Nanobody recognition of a bacterial HEPN domain-containing protein

The surface this nanobody covers on its target, a bacterial HEPN domain-containing protein, is built from helices and adjoining loops, with leucines and aromatic side chains lying among polar and charged ones. All structures and binding effects described here are computed predictions, not measurements.

Target sequence: MNRRDLKNLALTRLKEVEVLLNNRQYSGAYYLSGYVIECTLKACIAKQTHKFDFPDKKNVIDSYTHDLEKLVKVAKLDTQLKSALNDPNFSSRWLEVKDWSEESRYQKHNRQKALDIYSAITDPNHGVLQWVQQHW

Starting nanobody: ELQLVESGGGLVQAGGSLTVSCAASGRTFNIATMGWSRQAPGKERELVAVITFAGITIYADTVKGRFTISRDNAKNTLYLQMNSLKPEDTAMYYCAALDLSSLLRWYWGQGTQVTVSG

Residues are numbered sequentially along each chain, not by an antibody scheme. The binder's CDR1 loop meets target E18 and Y118, CDR2 meets N22 and L115, and CDR3 reaches from the helix bearing L11 to W136. Its framework lies against the target loop at P124 and N125. Each mutant is made from, and compared with, the baseline: the best design so far.

1. The short version for T52Q: much worse predicted binding. In CDR2, T52 hydrogen-bonds to target N22, whereas the glutamine mutant cannot be placed reliably on the target. The longer side chain may not fit, and T52 stays.

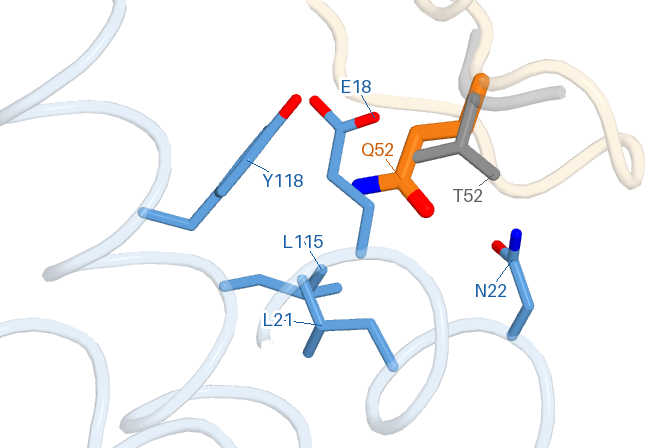
T52Q near target E18, L21, N22, L115 and Y118, with the old side chain gray, the new one orange and target residues blue. Each close-up shows one of several predicted models, with close polar atoms joined by dashes; a bond that most other predictions lack is treated as absent in the text.

2. After I58S and W106Y, the binder is expected to bind about as before. In CDR2, serine gives up the contact of I58 with target L115. In CDR3, tyrosine keeps tryptophan's hydrogen bond to the target T122 backbone and its contact with P124, while trading packing against T122 for L129 and Q130. Other CDR3 residues gain contacts too, so losses and gains may cancel. Neither edit is kept.

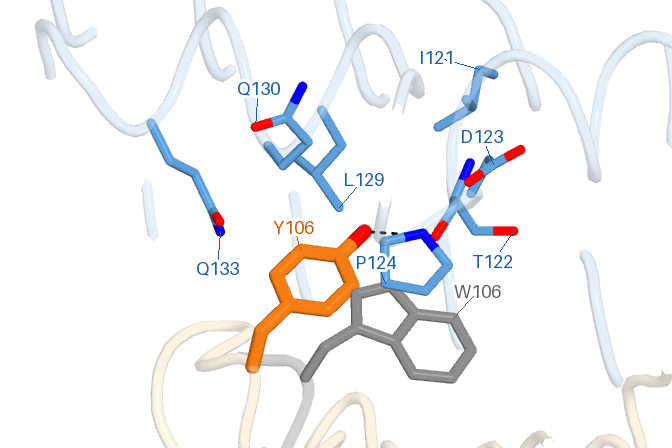
W106Y among target T122, P124, L129 and Q130.

3. The L98Y form of the binder is predicted to grip the target far less tightly. L98 in CDR3 only grazes target L14 and T122, yet tyrosine leaves no dependable model of the complex. There may be too little room for a ring, and leucine stays.

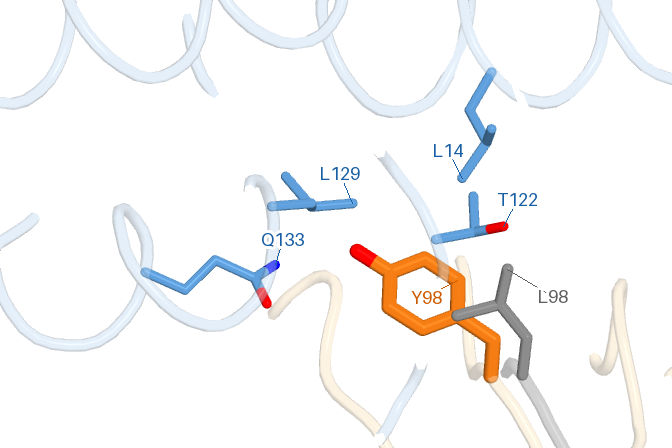
L98Y with target L14, T122, L129 and Q133.

4. L103T is a large predicted loss for binding. This CDR3 leucine makes a backbone hydrogen bond to target Q133, which threonine could in principle keep. The mutant has no convincing bound arrangement, a result the contacts do not explain, and it is dropped.

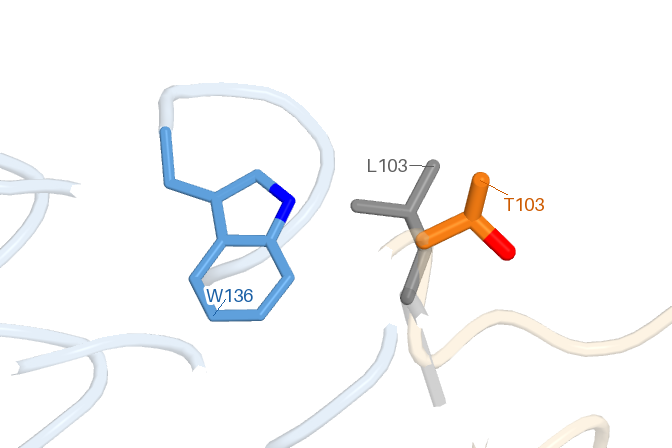
L103T beside target W136.

5. The short version for L100I: worse predicted binding. L100 in CDR3 rests against target L11, L14 and K15. Isoleucine loses L14, although binder R45 gains a backbone hydrogen bond to target H126. Branching nearer the backbone seems to suit this helix face less well, so L100 remains.

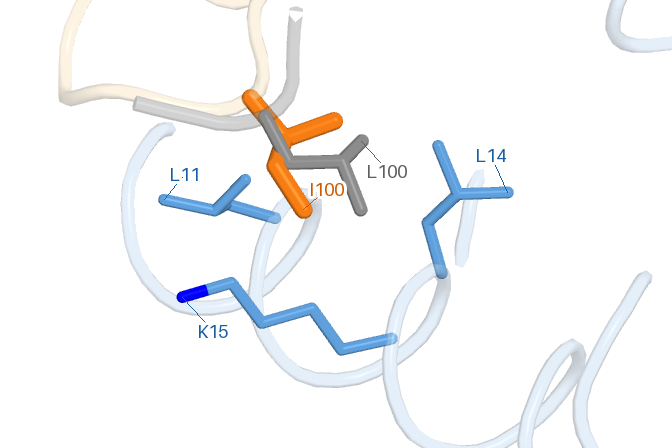
L100I against target L11, L14 and K15.

6. After L100V, the binder is predicted to bind much more loosely. No trustworthy complex emerges to compare with leucine's. Valine branches early like isoleucine and is shorter, so it plausibly falls further short of target L14. The baseline stands.

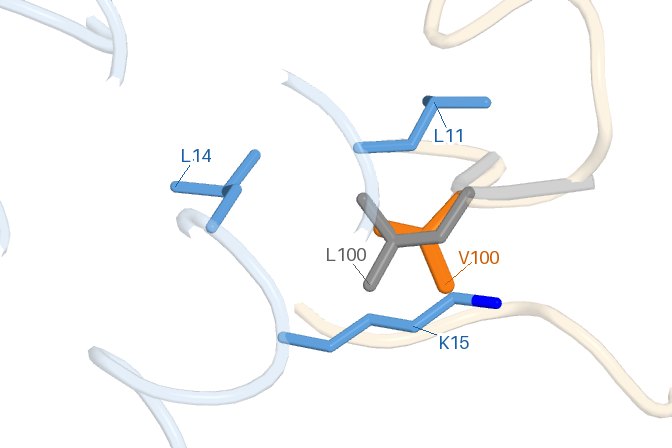
L100V with target L11, L14 and K15.

7. The L100K form is expected to grip the target far less tightly. Its position on the target is also uncertain. Lysine has length, but it lacks leucine's branched tip and would bring a charge to target L11 and L14, beside the positive K15. Shape and nonpolar character both appear to matter, and leucine is retained.

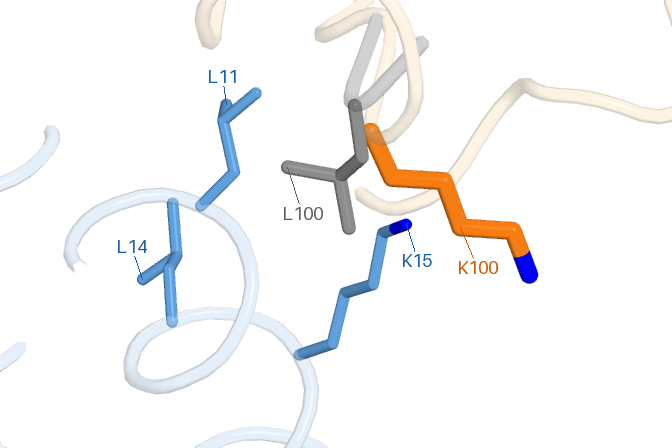
L100K near target L11, L14 and K15.

8. T33K with A54Y is a computed loss for binding. In CDR1, T33 hydrogen-bonds to target E18 and Y118; lysine exchanges the E18 bond for one to T122 and also lies against Y118. In CDR2, tyrosine extends alanine's contact with target N22 to E18 and V19. Either edit could be responsible, and both are discarded.

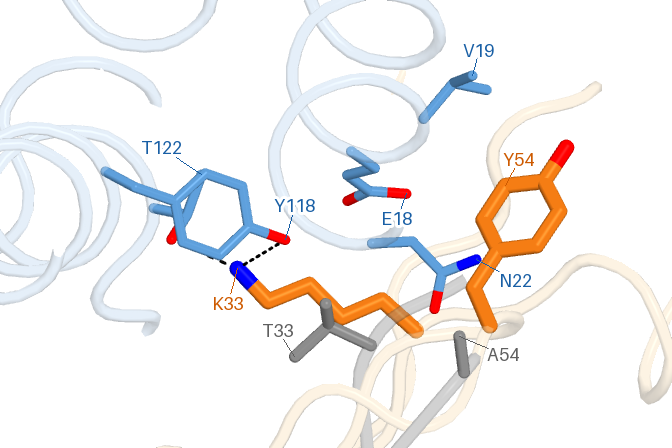
T33K and A54Y with target E18, V19, N22, Y118 and T122.

9. The short version for S101K: worse binding is expected. S101 in CDR3 brushes target L11, while lysine finds no lasting partner. Binder L103 gains target K7, but binder L104 loses target W136. A positive charge may be unwelcome near the target helix carrying K7 and K15. The edit is not kept.

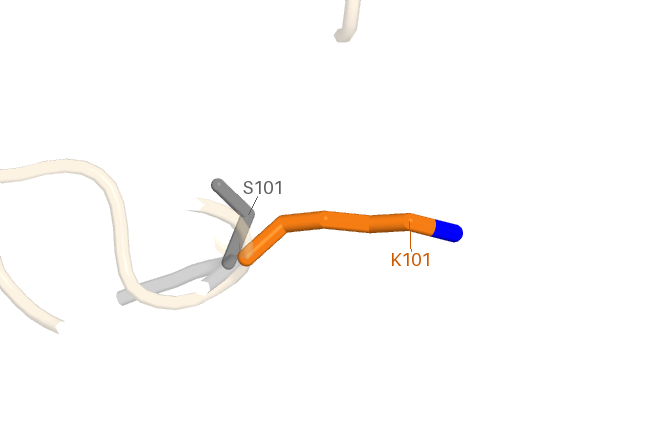
S101K, with no target residue close enough to be drawn.

10. After I56F, the binder is predicted to bind more tightly. I56 in CDR2 touches target L115, and phenylalanine spans L21 and N22 as well, suggesting that a broad ring covers this patch better. Binder F53 gains packing against target K15 and E18, and binder R45 a backbone hydrogen bond to target H126, while binder T33 loses its bond to target Y118. I56F enters the baseline.

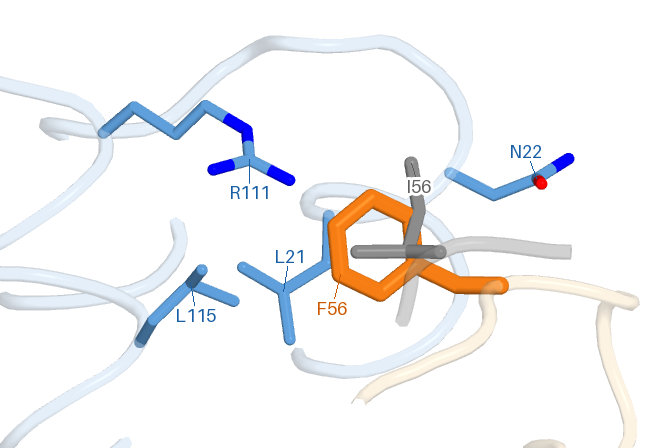
I56F among target L21, N22, R111 and L115.

11. The L103T form of this new baseline is predicted to grip the target far less tightly. Here L103 only skims target L11, yet threonine again leaves the complex unresolved. So light a contact does not account for the loss; an effect on the shape of CDR3 is possible. The baseline is unchanged.

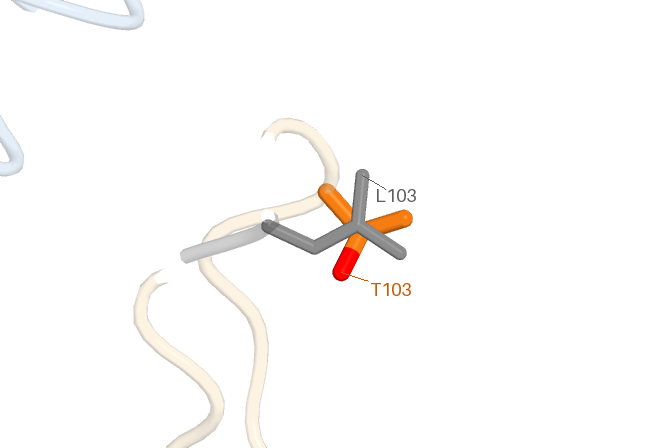
L103T, with no target residue near enough to appear.

12. A54V is a predicted gain for binding. Alanine at this CDR2 position touches only target N22, whereas valine also reaches E18 and V19, probably burying more of the helix surface. Tyrosine reaches the same residues in mutant 8, but its greater bulk or the accompanying T33K may offset any benefit. A54V is carried forward.

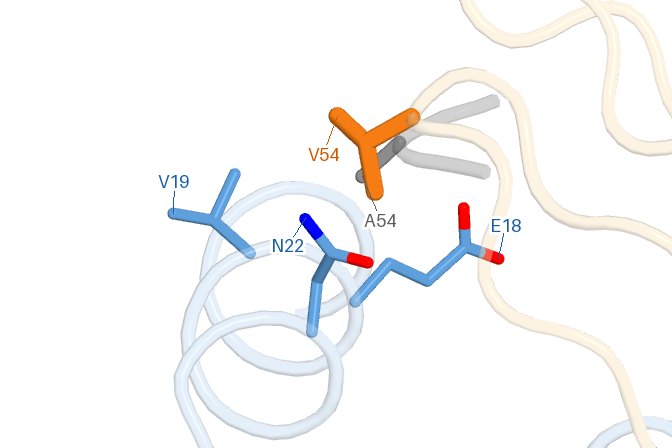
A54V against target E18, V19 and N22.

13. The short version for S101E: better predicted binding. Glutamate, like serine, merely brushes target L11. Binder F53 gains a backbone hydrogen bond to target E18 and contact with V19, while binder L100 loses target L11. The contrast with lysine suggests a preference for negative charge in this part of CDR3, although no salt bridge appears. S101E joins the baseline.

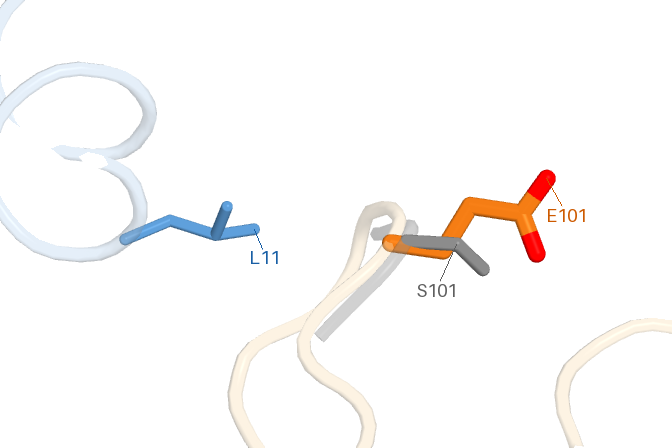
S101E beside target L11.

14. After S102Y and L103T, the binder is expected to bind more tightly. Both CDR3 positions stay at the fringe, with 102 grazing target L11 and 103 grazing L11, Q133 and W136, so the contacts offer no explanation. L103T alone fares badly in mutants 4 and 11, but it now accompanies Y102, V54 and E101, and neither new edit can take sole credit. Both are kept.

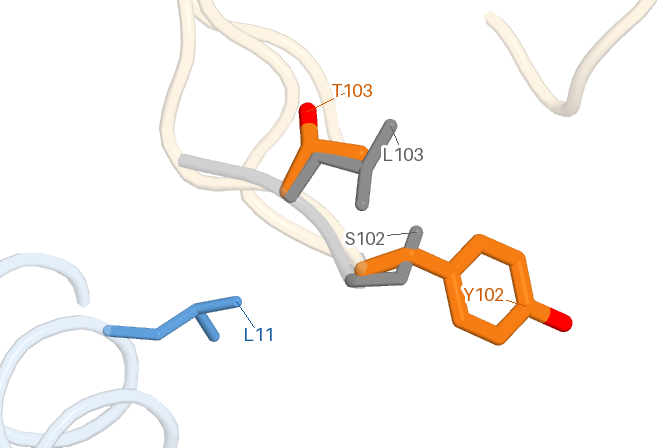
S102Y and L103T near target L11.

15. The L104D form is modelled to grip the target far less tightly. L104 in CDR3 nestles among target A10, L11, L129 and W136 and makes a backbone hydrogen bond to Q133. Aspartate exchanges all this for a salt bridge to target K7, and binder F53 loses its backbone bond to target E18. The ion pair apparently cannot repay the lost hydrophobic burial, and L104 stays.

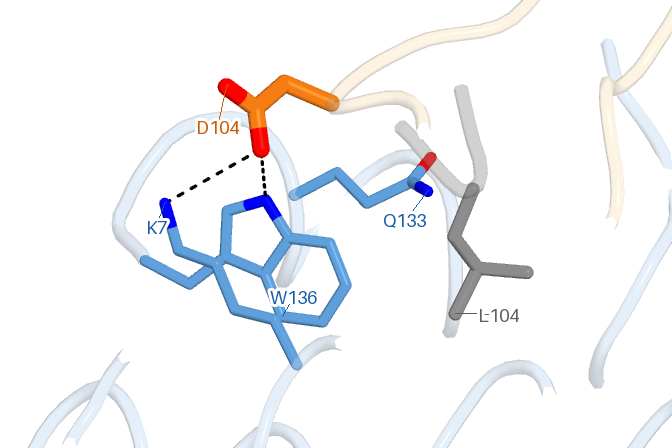
L104D with target K7, Q133 and W136, the old binder laid onto the new pose.

16. L104R is a large computed loss for binding. Arginine keeps target L11, W136 and the Q133 bond, adding contact with K7 and a hydrogen bond to N8, but it loses A10 and L129. The bonds from binder F53 to target E18 and binder W106 to target T122 also disappear. This nonpolar site seems to reject either charge, and leucine remains.

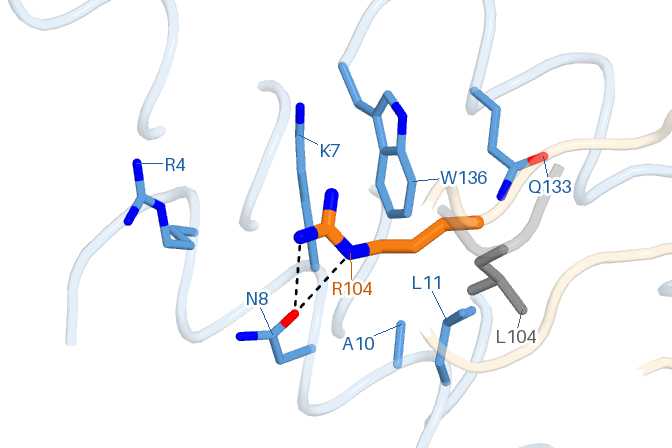
L104R among target K7, N8, A10, L11, Q133 and W136.

17. The short version for R105K: little or no predicted change. R105 in CDR3 hydrogen-bonds to the backbone of target Q133, which lysine only just reaches. That bond appears to contribute little, and the baseline keeps arginine.

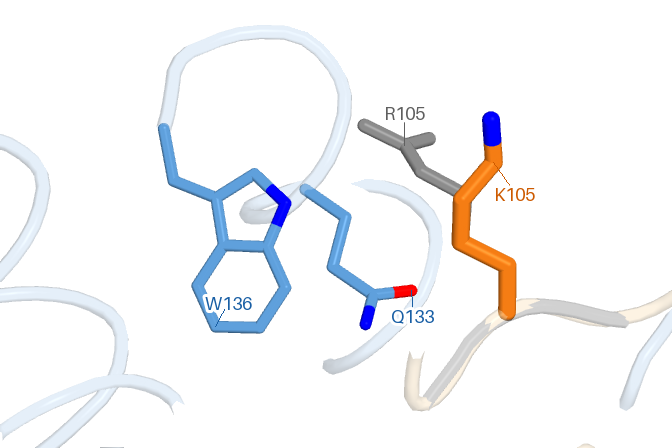
R105K beside target Q133 and W136.

The best design overall is mutant 14, which carries A54V, I56F, S101E, S102Y and L103T. It is predicted to bind far better than the starting nanobody, and its interface is modelled with confidence.

Final sequence: ELQLVESGGGLVQAGGSLTVSCAASGRTFNIATMGWSRQAPGKERELVAVITFVGFTIYADTVKGRFTISRDNAKNTLYLQMNSLKPEDTAMYYCAALDLEYTLRWYWGQGTQVTVSG

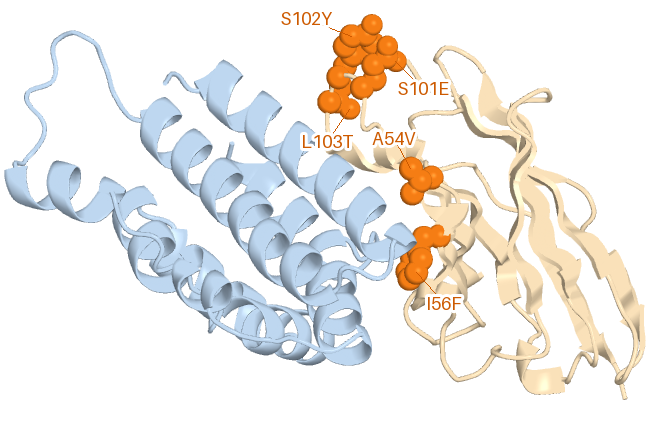
The whole final complex, with the target pale blue, the binder pale orange and the side chains that differ from the start as orange spheres.

For this target, the predictions favor leucines at two CDR3 positions: L100 against target L14 and K15, and L104 among target A10, L11, L129 and W136. In CDR2 they favor fuller nonpolar coverage, with valine at 54 on target V19 and N22 and phenylalanine at 56 across L21, N22 and L115. Glutamate is preferred at binder 101, while threonine at 103 appears in a better design only alongside Y102 and the earlier gains.

Around these positions, binder L47, W106 and W108 cover target P124, binder S37 and R45 hydrogen-bond to target N125, and binder T33 bonds to target E18, though no mutant isolates their contributions. The predictions argue against enlarging binder T52 to glutamine or L98 to tyrosine, against early branching or lysine at 100, against lysine at 101, and against either charge at 104.